Mutations in a minibinder against a nuclear transport factor 2 family protein

Target, from a Rhodospirillales bacterium: MQPNSSESAGDRYLAVLENLTANTLDRLDLVTASDVHFRDPFNDVRGRAAVRRVFERMFDDVADLRFRVVHAACSSDQGLALWHFSGRLRHVRNAPIEIDGVAHLCFNSDGAVTSHTDYWDPSGPVYAKVPILGSLVRLAKRRLAVTAER

Starting binder, 92 residues: MSLEEKLKEVAKEFSERDAKNEYDPEKAAKIFIEVLREHFPEKFSEEEFKKMEEFAKEKFEEYMSKLSPTFGKIAALILLLEFFKEVEEEKD

The two are predicted to dock like this:
Amino acid sequence: MQPNSSESAGDRYLAVLENLTANTLDRLDLVTASDVHFRDPFNDVRGRAAVRRVFERMFDDVADLRFRVVHAACSSDQGLALWHFSGRLRHVRNAPIEIDGVAHLCFNSDGAVTSHTDYWDPSGPVYAKVPILGSLVRLAKRRLAVTAER
Amino acid sequence: MSLEEKLKEVAKEFSERDAKNEYDPEKAAKIFIEVLREHFPEKFSEEEFKKMEEFAKEKFEEYMSKLSPTFGKIAALILLLEFFKEVEEEKD
């Protein structure tokens, strides 16, 4: 009398995430609880509206955004998913960004996500090469040196 | 611990302490310098840390105004850590 793993709430939620576009963010409401809690290294928000704003800003900031589930293991009440995120930061001259991470998901009895916590290394993007960082660093060093002489 | 490993720890500790800060670049800069000081004690004078804080505030203001909190902080952090890597290498 156990549900099989192929029908988990996690599989439904992850499919929604992999197929999201800036124009389809309303689909998150179909798979999240009204009080859903989303966390990652830089965000800690509650409620569908706040979670939608996080994803909306993500699509605004990142060109060619691609989110892929590499592997997942989900049960009726929770799940883990290894994922890969890639794209280009629009306002930083389309600098490439790639992040590997793990999502921990919790579901209520209706199969809606109540908690989505993303674990990833915030230093990972630091070591991606950005074509303009050298010039910005050189300008920063000149400015700091002038200030230090005061 | 290598310089790169210390800088990775700075990024991780910064993100944990600043996680709920959506729109306050001055707070982000203060937290960044606090974490940096803990990993590089006595490397810089108090005056140098203060000037670094002003620079960090400027960068967090610039990128958090252009991008969401997540990506604005990532962009600023990338620049700041690369800058401190180069400064650290030049001091020694």
């Amino acid at each position: 009398m156990q549900p099989n793993s192929s029908e988990s709430a996690g599989d439904r939620y992850l499919a929604v995430l992999e197929n999201l576009t800036a124009n389809t963010l309303d689909r998150l409401d179909l798979v999240t609880a009204s009080d859903v809690h989303f966390r990652d290294p830089f965000n800690d928000v509650r409620g569908r509206a706040a979670v939608r704003r996080v994803f909306e800003r993500m699509f605004d900031d990142v060109a060619d955004l691609r989110f892929r589930v590499v592997h997942a293991a989900c049960s009726s009440d929770q799940g883990l998913a290894l994922w890969h995120f890639s794209g280009r930061l629009r306002h930083v001259r389309n600098a490439p960004i790639e992040i590997d991470g793990v999502a921990h998901l919790c579901f209520n009895s209706d199969g809606a996500v109540t908690s989505h916590t993303d674990y990833w290394d915030p230093s990972g993007p630091v070591y991606a090469k950005v074509p303009i960082l050298g010039s910005l660093v050189r300008l920063a060093k000149r400015r700091l040196a002038v200030t230090a002489e005061r | 611990m290598s310089l790169e490993e210390k800088l990775k720890e700075v990024a991780k500790e910064f993100s944990e302490r600043d996680a709920k800060n959506e729109y306050d670049p001055e707070k982000a800069a203060k937290i960044f310098i606090e974490v940096l000081r803990e990993h590089f004690p006595e490397k810089f004078s108090e005056e140098e840390f203060k000037k670094m804080e002003e620079f960090a505030k400027e960068k967090f203001e610039e990128y958090m105004s252009k991008l969401s909190p997540t990506f604005g902080k990532i962009a600023a952090l990338i620049l700041l850590l690369e800058f401190f890597k180069e400064v650290e290498e030049e001091k020694d």

The site combined a hydrophobic surface, including target Phe42, Ile97, Trp120 and Leu133, with charged residues such as Arg57, Asp61 and Lys141. The binder's fourth helix supplied much of the contact. All structures and mutational effects were inferred by computation, not measured.

1. Phenylalanine 14 to tyrosine, lysine 51 to arginine and leucine 79 to methionine together left predicted binding about unchanged. Position 14 lost target Phe42, and Arg51 found no stable partner. Met79 kept target Leu136 and Val137 but lost Leu133. The starting design was retained.

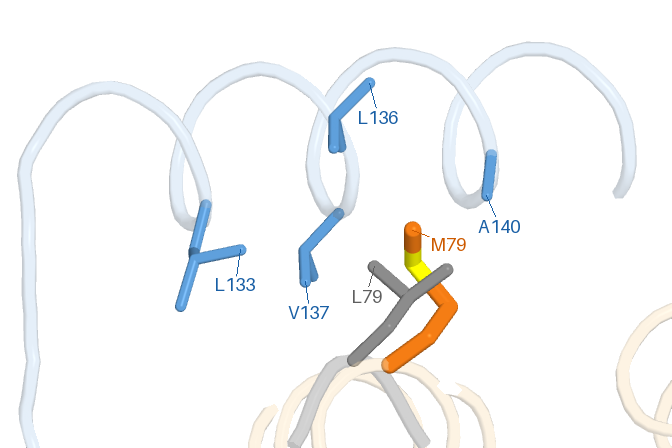
Leucine 79 to methionine near target Leu133, Leu136 and Val137, with the old side chain gray, the new one orange and target residues blue. In every panel, a dashed line is a polar contact in that particular model; some don't hold up in repeat predictions, and the text doesn't count them.

2. The binder carrying alanine 19 to arginine was predicted to outperform the starting design, and replaced it. This loop alanine had only grazed target Pro41 through Asp44. Arginine lay against that stretch and hydrogen-bonded to the backbone of Asp40 and Pro41. Its reach probably outweighed the like charge of nearby target Arg39.

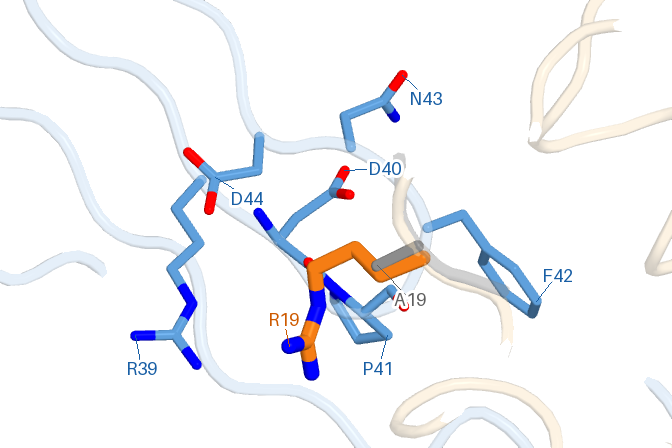
Alanine 19 to arginine beside target Arg39 through Asp44.

3. The glutamate 16 to arginine variant was computed to be neither stronger nor weaker than the best design so far, and was dropped. This first-helix position had no lasting target contact, and arginine merely brushed target Pro41, suggesting that charge mattered little here.

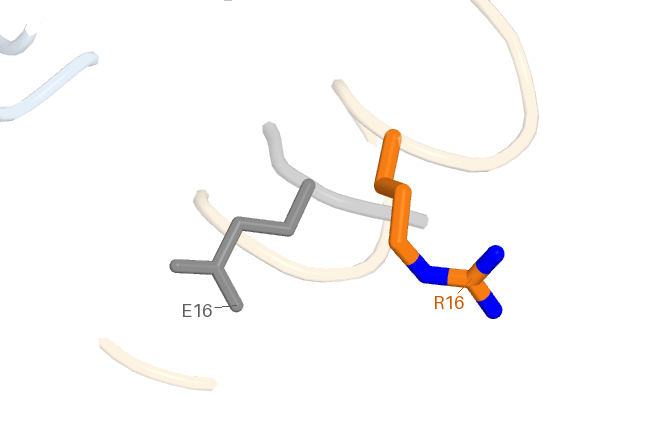
Glutamate 16 to arginine, with no target residue close enough to be drawn.

4. Glutamate 48 to aspartate was expected to leave the binder better able to bind, and was kept. Glutamate had made no consistent contact from the third helix, whereas aspartate rested against target Val146. Binder Phe44 gained target Val146 and Thr147, and binder Lys43 formed a backbone hydrogen bond with target Glu149, although binder Lys8 lost contacts. The shorter side chain may have let the target's C-terminal tail settle alongside.

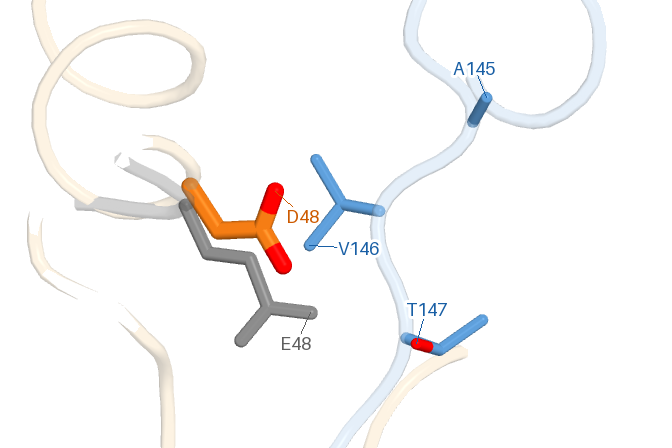
Glutamate 48 to aspartate near target Ala145, Val146 and Thr147, with the old binder laid onto the new pose.

5. With isoleucine 78 to serine, predicted binding was enhanced, and the mutation was carried forward. Isoleucine in the fourth helix had contacted target Tyr127, and serine touched Val126 as well. A small side chain may have allowed a closer approach, and in later models Ser78 hydrogen-bonded to the Val126 backbone.

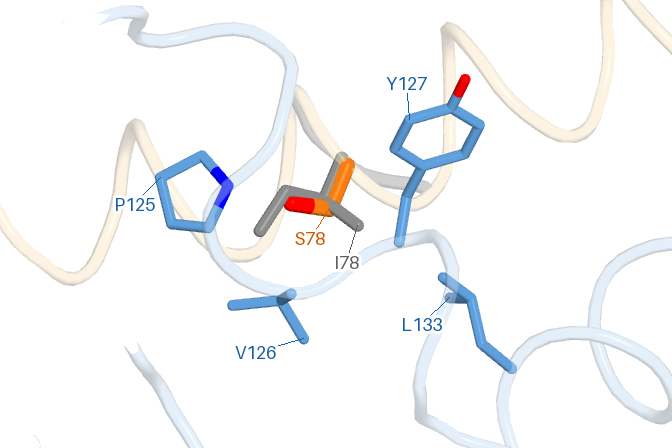
Isoleucine 78 to serine near target Pro125, Val126, Tyr127 and Leu133.

6. For predicted binding, serine 15 to alanine was neutral, and it was not adopted. Either residue sat against target Pro41 and Phe42 from the first helix, so the hydroxyl appeared dispensable.

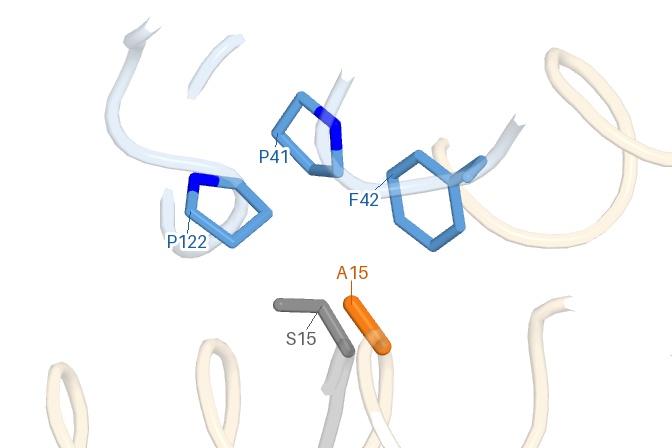
Serine 15 to alanine near target Pro41, Phe42 and Pro122.

7. Lysine 8 to arginine left modelled binding much as it was, and was set aside. Arginine made fuller contact with target Asp121, which lysine had only skimmed. Elsewhere, binder Tyr23 lost its hydrogen bond to target Arg57, possibly cancelling any gain.

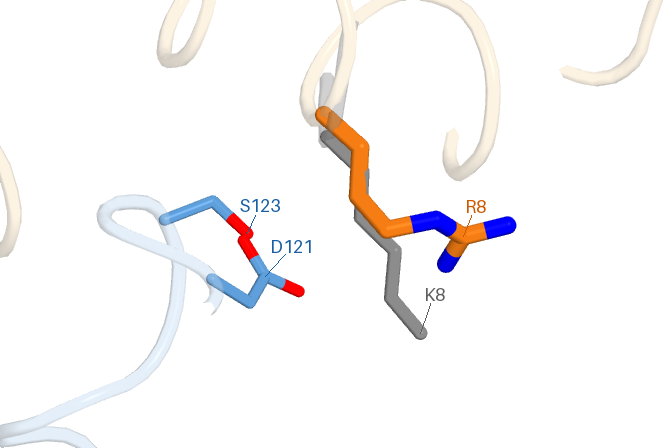
Lysine 8 to arginine near target Asp121 and Ser123.

8. A binder combining threonine 70 to leucine, leucine 81 to proline and glutamate 82 to glutamine fell far below the best design so far in predicted binding, and was rejected. The original fourth-helix residues had contacted target Phe42 and Asn43, Ser123, and Tyr127 and Val137, respectively. The variant could not be placed reliably on the target. Proline can disrupt a helix, and leucine cannot supply threonine's hydrogen bond to Asn43, but neither cause was isolated.

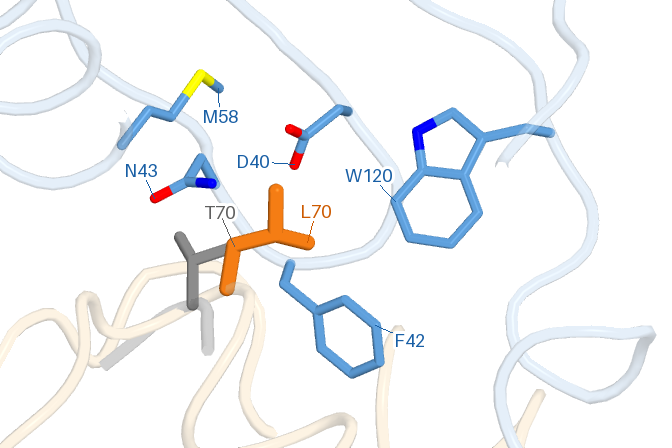
Threonine 70 to leucine near target Phe42, Asn43, Met58 and Trp120.

9. The variant with glutamate 22 to lysine, leucine 67 to glutamine and glutamate 86 to lysine was computed to be a far weaker binder, and was discarded. The charge reversals removed salt bridges from position 22 to target Arg57 and from position 86 to target Lys141. Gln67 kept target Asp61 and His91 but lost Val92. Lost charge pairing was a plausible cause, though the mutations were not separated.

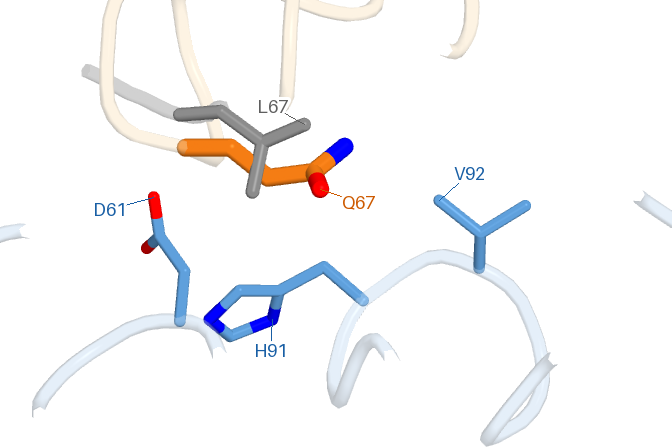
Leucine 67 to glutamine near target Asp61, His91 and Val92.

10. Leucine 79 to isoleucine was expected to leave the binder about as able to bind, and was not retained. Isoleucine kept target Leu133 and gave up Leu136, suggesting that this position tolerated different hydrophobic shapes.

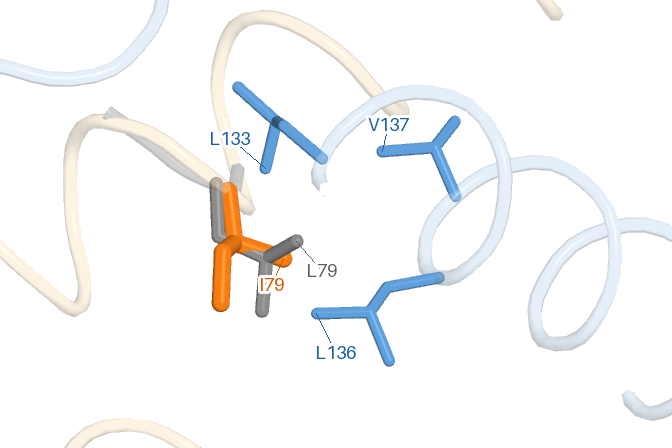
Leucine 79 to isoleucine near target Leu133, Leu136 and Val137.

11. With serine 15 to alanine, arginine 19 to isoleucine and leucine 79 to isoleucine, predicted binding was enhanced, and all three were kept. Ala15 added target Pro122, and Ile79 again touched only target Leu133. Ile19 gave up arginine's backbone hydrogen bonds but still covered target Phe42 through Asp44, without placing a positive charge beside Arg39. The other mutations had each been neutral alone, which pointed to Ile19, although a joint effect remained possible.

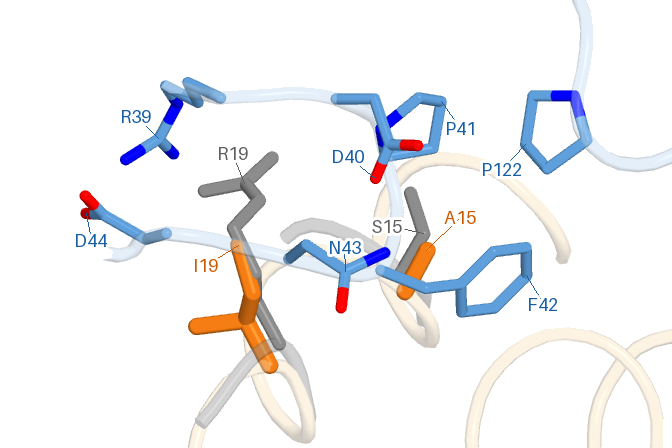
Arginine 19 to isoleucine and serine 15 to alanine near target Arg39 through Asp44 and Pro122.

12. In terms of predicted binding, threonine 70 to histidine was strongly detrimental, and it was rejected. Histidine preserved the contact with target Phe42 and the hydrogen bond to Asn43, so local contacts did not explain the loss. Binder Lys43 and Phe44 lost contacts with the target's tail, perhaps because the larger ring altered how the binder sat.

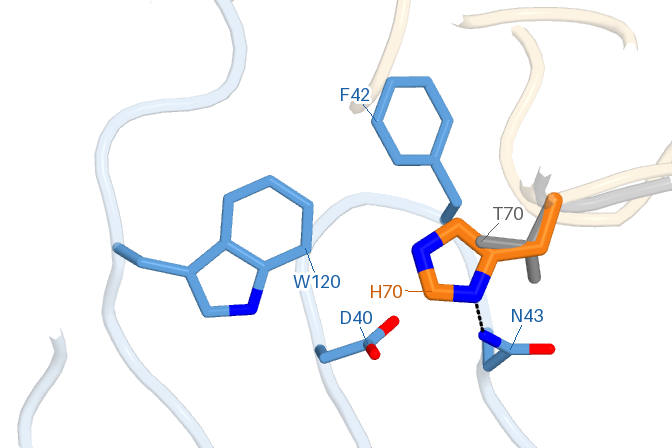
Threonine 70 to histidine near target Asp40, Phe42, Asn43 and Trp120.

13. Glutamate 9 to lysine, phenylalanine 55 to lysine and serine 78 to glutamine together weakened predicted binding, and were dropped. Position 9 stayed out of contact, while Lys55 lost phenylalanine's hydrophobic packing against target Ala140 and Leu144. Gln78 hydrogen-bonded to the backbone of target Pro122 instead of Val126. The binder shifted and lost contacts with the target's tail, with no single mutation shown to be responsible.

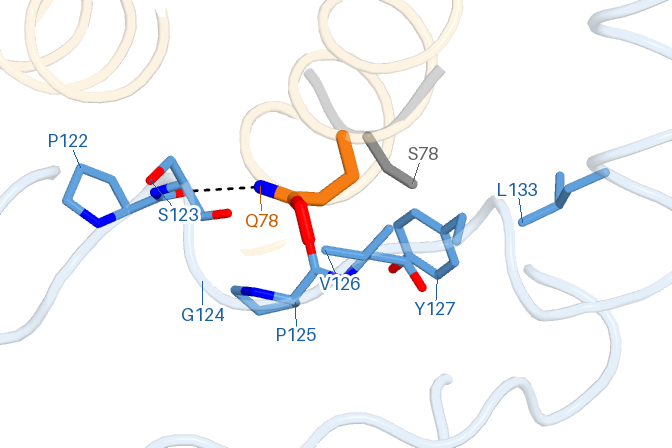
Serine 78 to glutamine near target Pro122 through Tyr127 and Leu133.

14. The binder carrying isoleucine 19 to serine was predicted to underperform the best design so far by a wide margin, and was discarded. Serine kept target Phe42 but no longer reached Asn43 or Asp44. Taken with alanine and arginine, this suggested that the position needed enough hydrocarbon bulk to cover the loop.

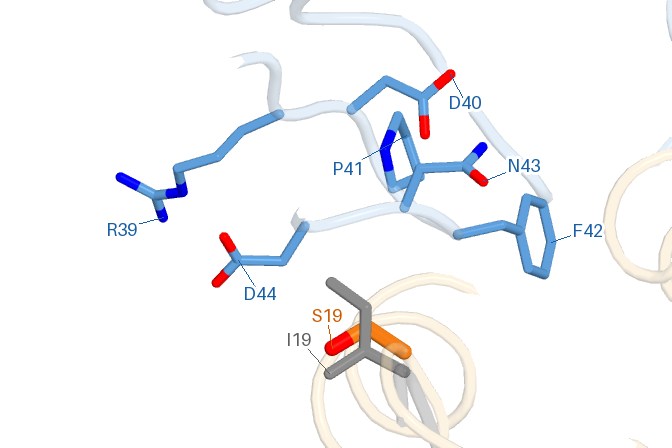
Isoleucine 19 to serine beside target Arg39 through Asp44.

15. The serine 68 to glutamate variant was computed to be much the weaker binder, and was rejected. This loop residue kept target Arg57 and its backbone hydrogen bond to Asp61, but lost the side-chain bond to Asp61. A carboxylate there probably repelled the aspartate. Binder Ala15 and Ile19 also lost target Pro41 and Phe42, respectively.

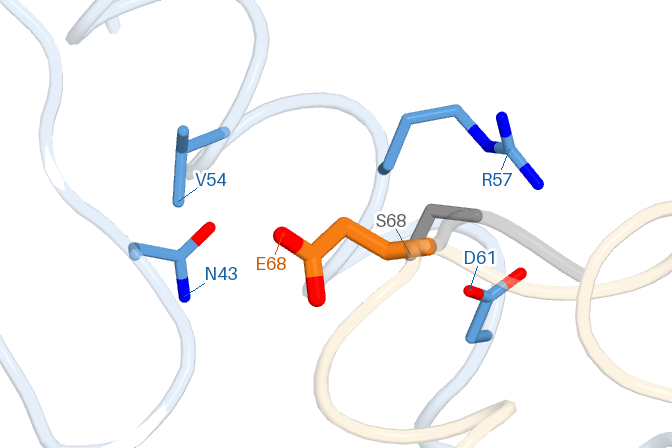
Serine 68 to glutamate near target Asn43, Val54, Arg57 and Asp61.

The best design overall came from round 11 and carried Ala15, Ile19, Asp48, Ser78 and Ile79. Its interface was modelled confidently, and its predicted binding was far better than at the start.

Final binder: MSLEEKLKEVAKEFAERDIKNEYDPEKAAKIFIEVLREHFPEKFSEEDFKKMEEFAKEKFEEYMSKLSPTFGKIAALSILLEFFKEVEEEKD

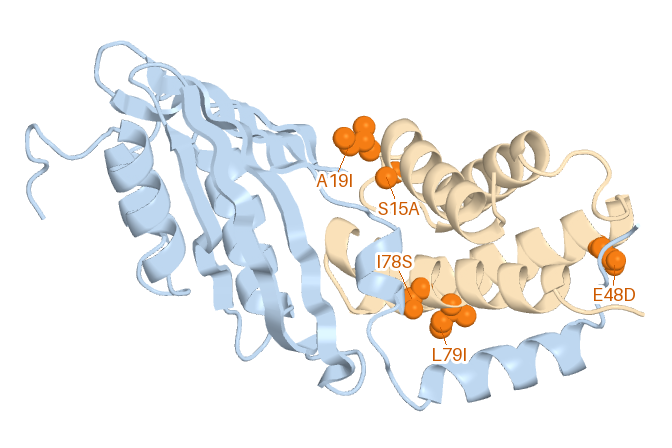
The final complex, with the target pale blue, the binder pale orange and side chains that differ from the start as orange spheres.

The predictions favored a hydrophobic fourth-helix face, with binder Phe71 and Ile74 around target Ile97, leucine or isoleucine at 79 against Leu133, and Phe83 against Val137 and Leu144, although positions 71, 74 and 83 were never varied. They favored a substantial hydrophobic side chain at binder position 19 over target Phe42 through Asp44, and the short aspartate at 48 beside target Val146. Small hydroxyl residues suited binder positions 68, 70 and 78, bonding to target Asp61, Asn43 and the Val126 backbone.

The clearest substitutions to avoid in the binder were serine at 19, glutamate at 68 and histidine at 70. On weaker evidence from combined mutations, the predictions also favored keeping binder Glu22 and Glu86 opposite target Arg57 and Lys141, retaining binder Phe55 and Leu67, and leaving proline out of the fourth helix.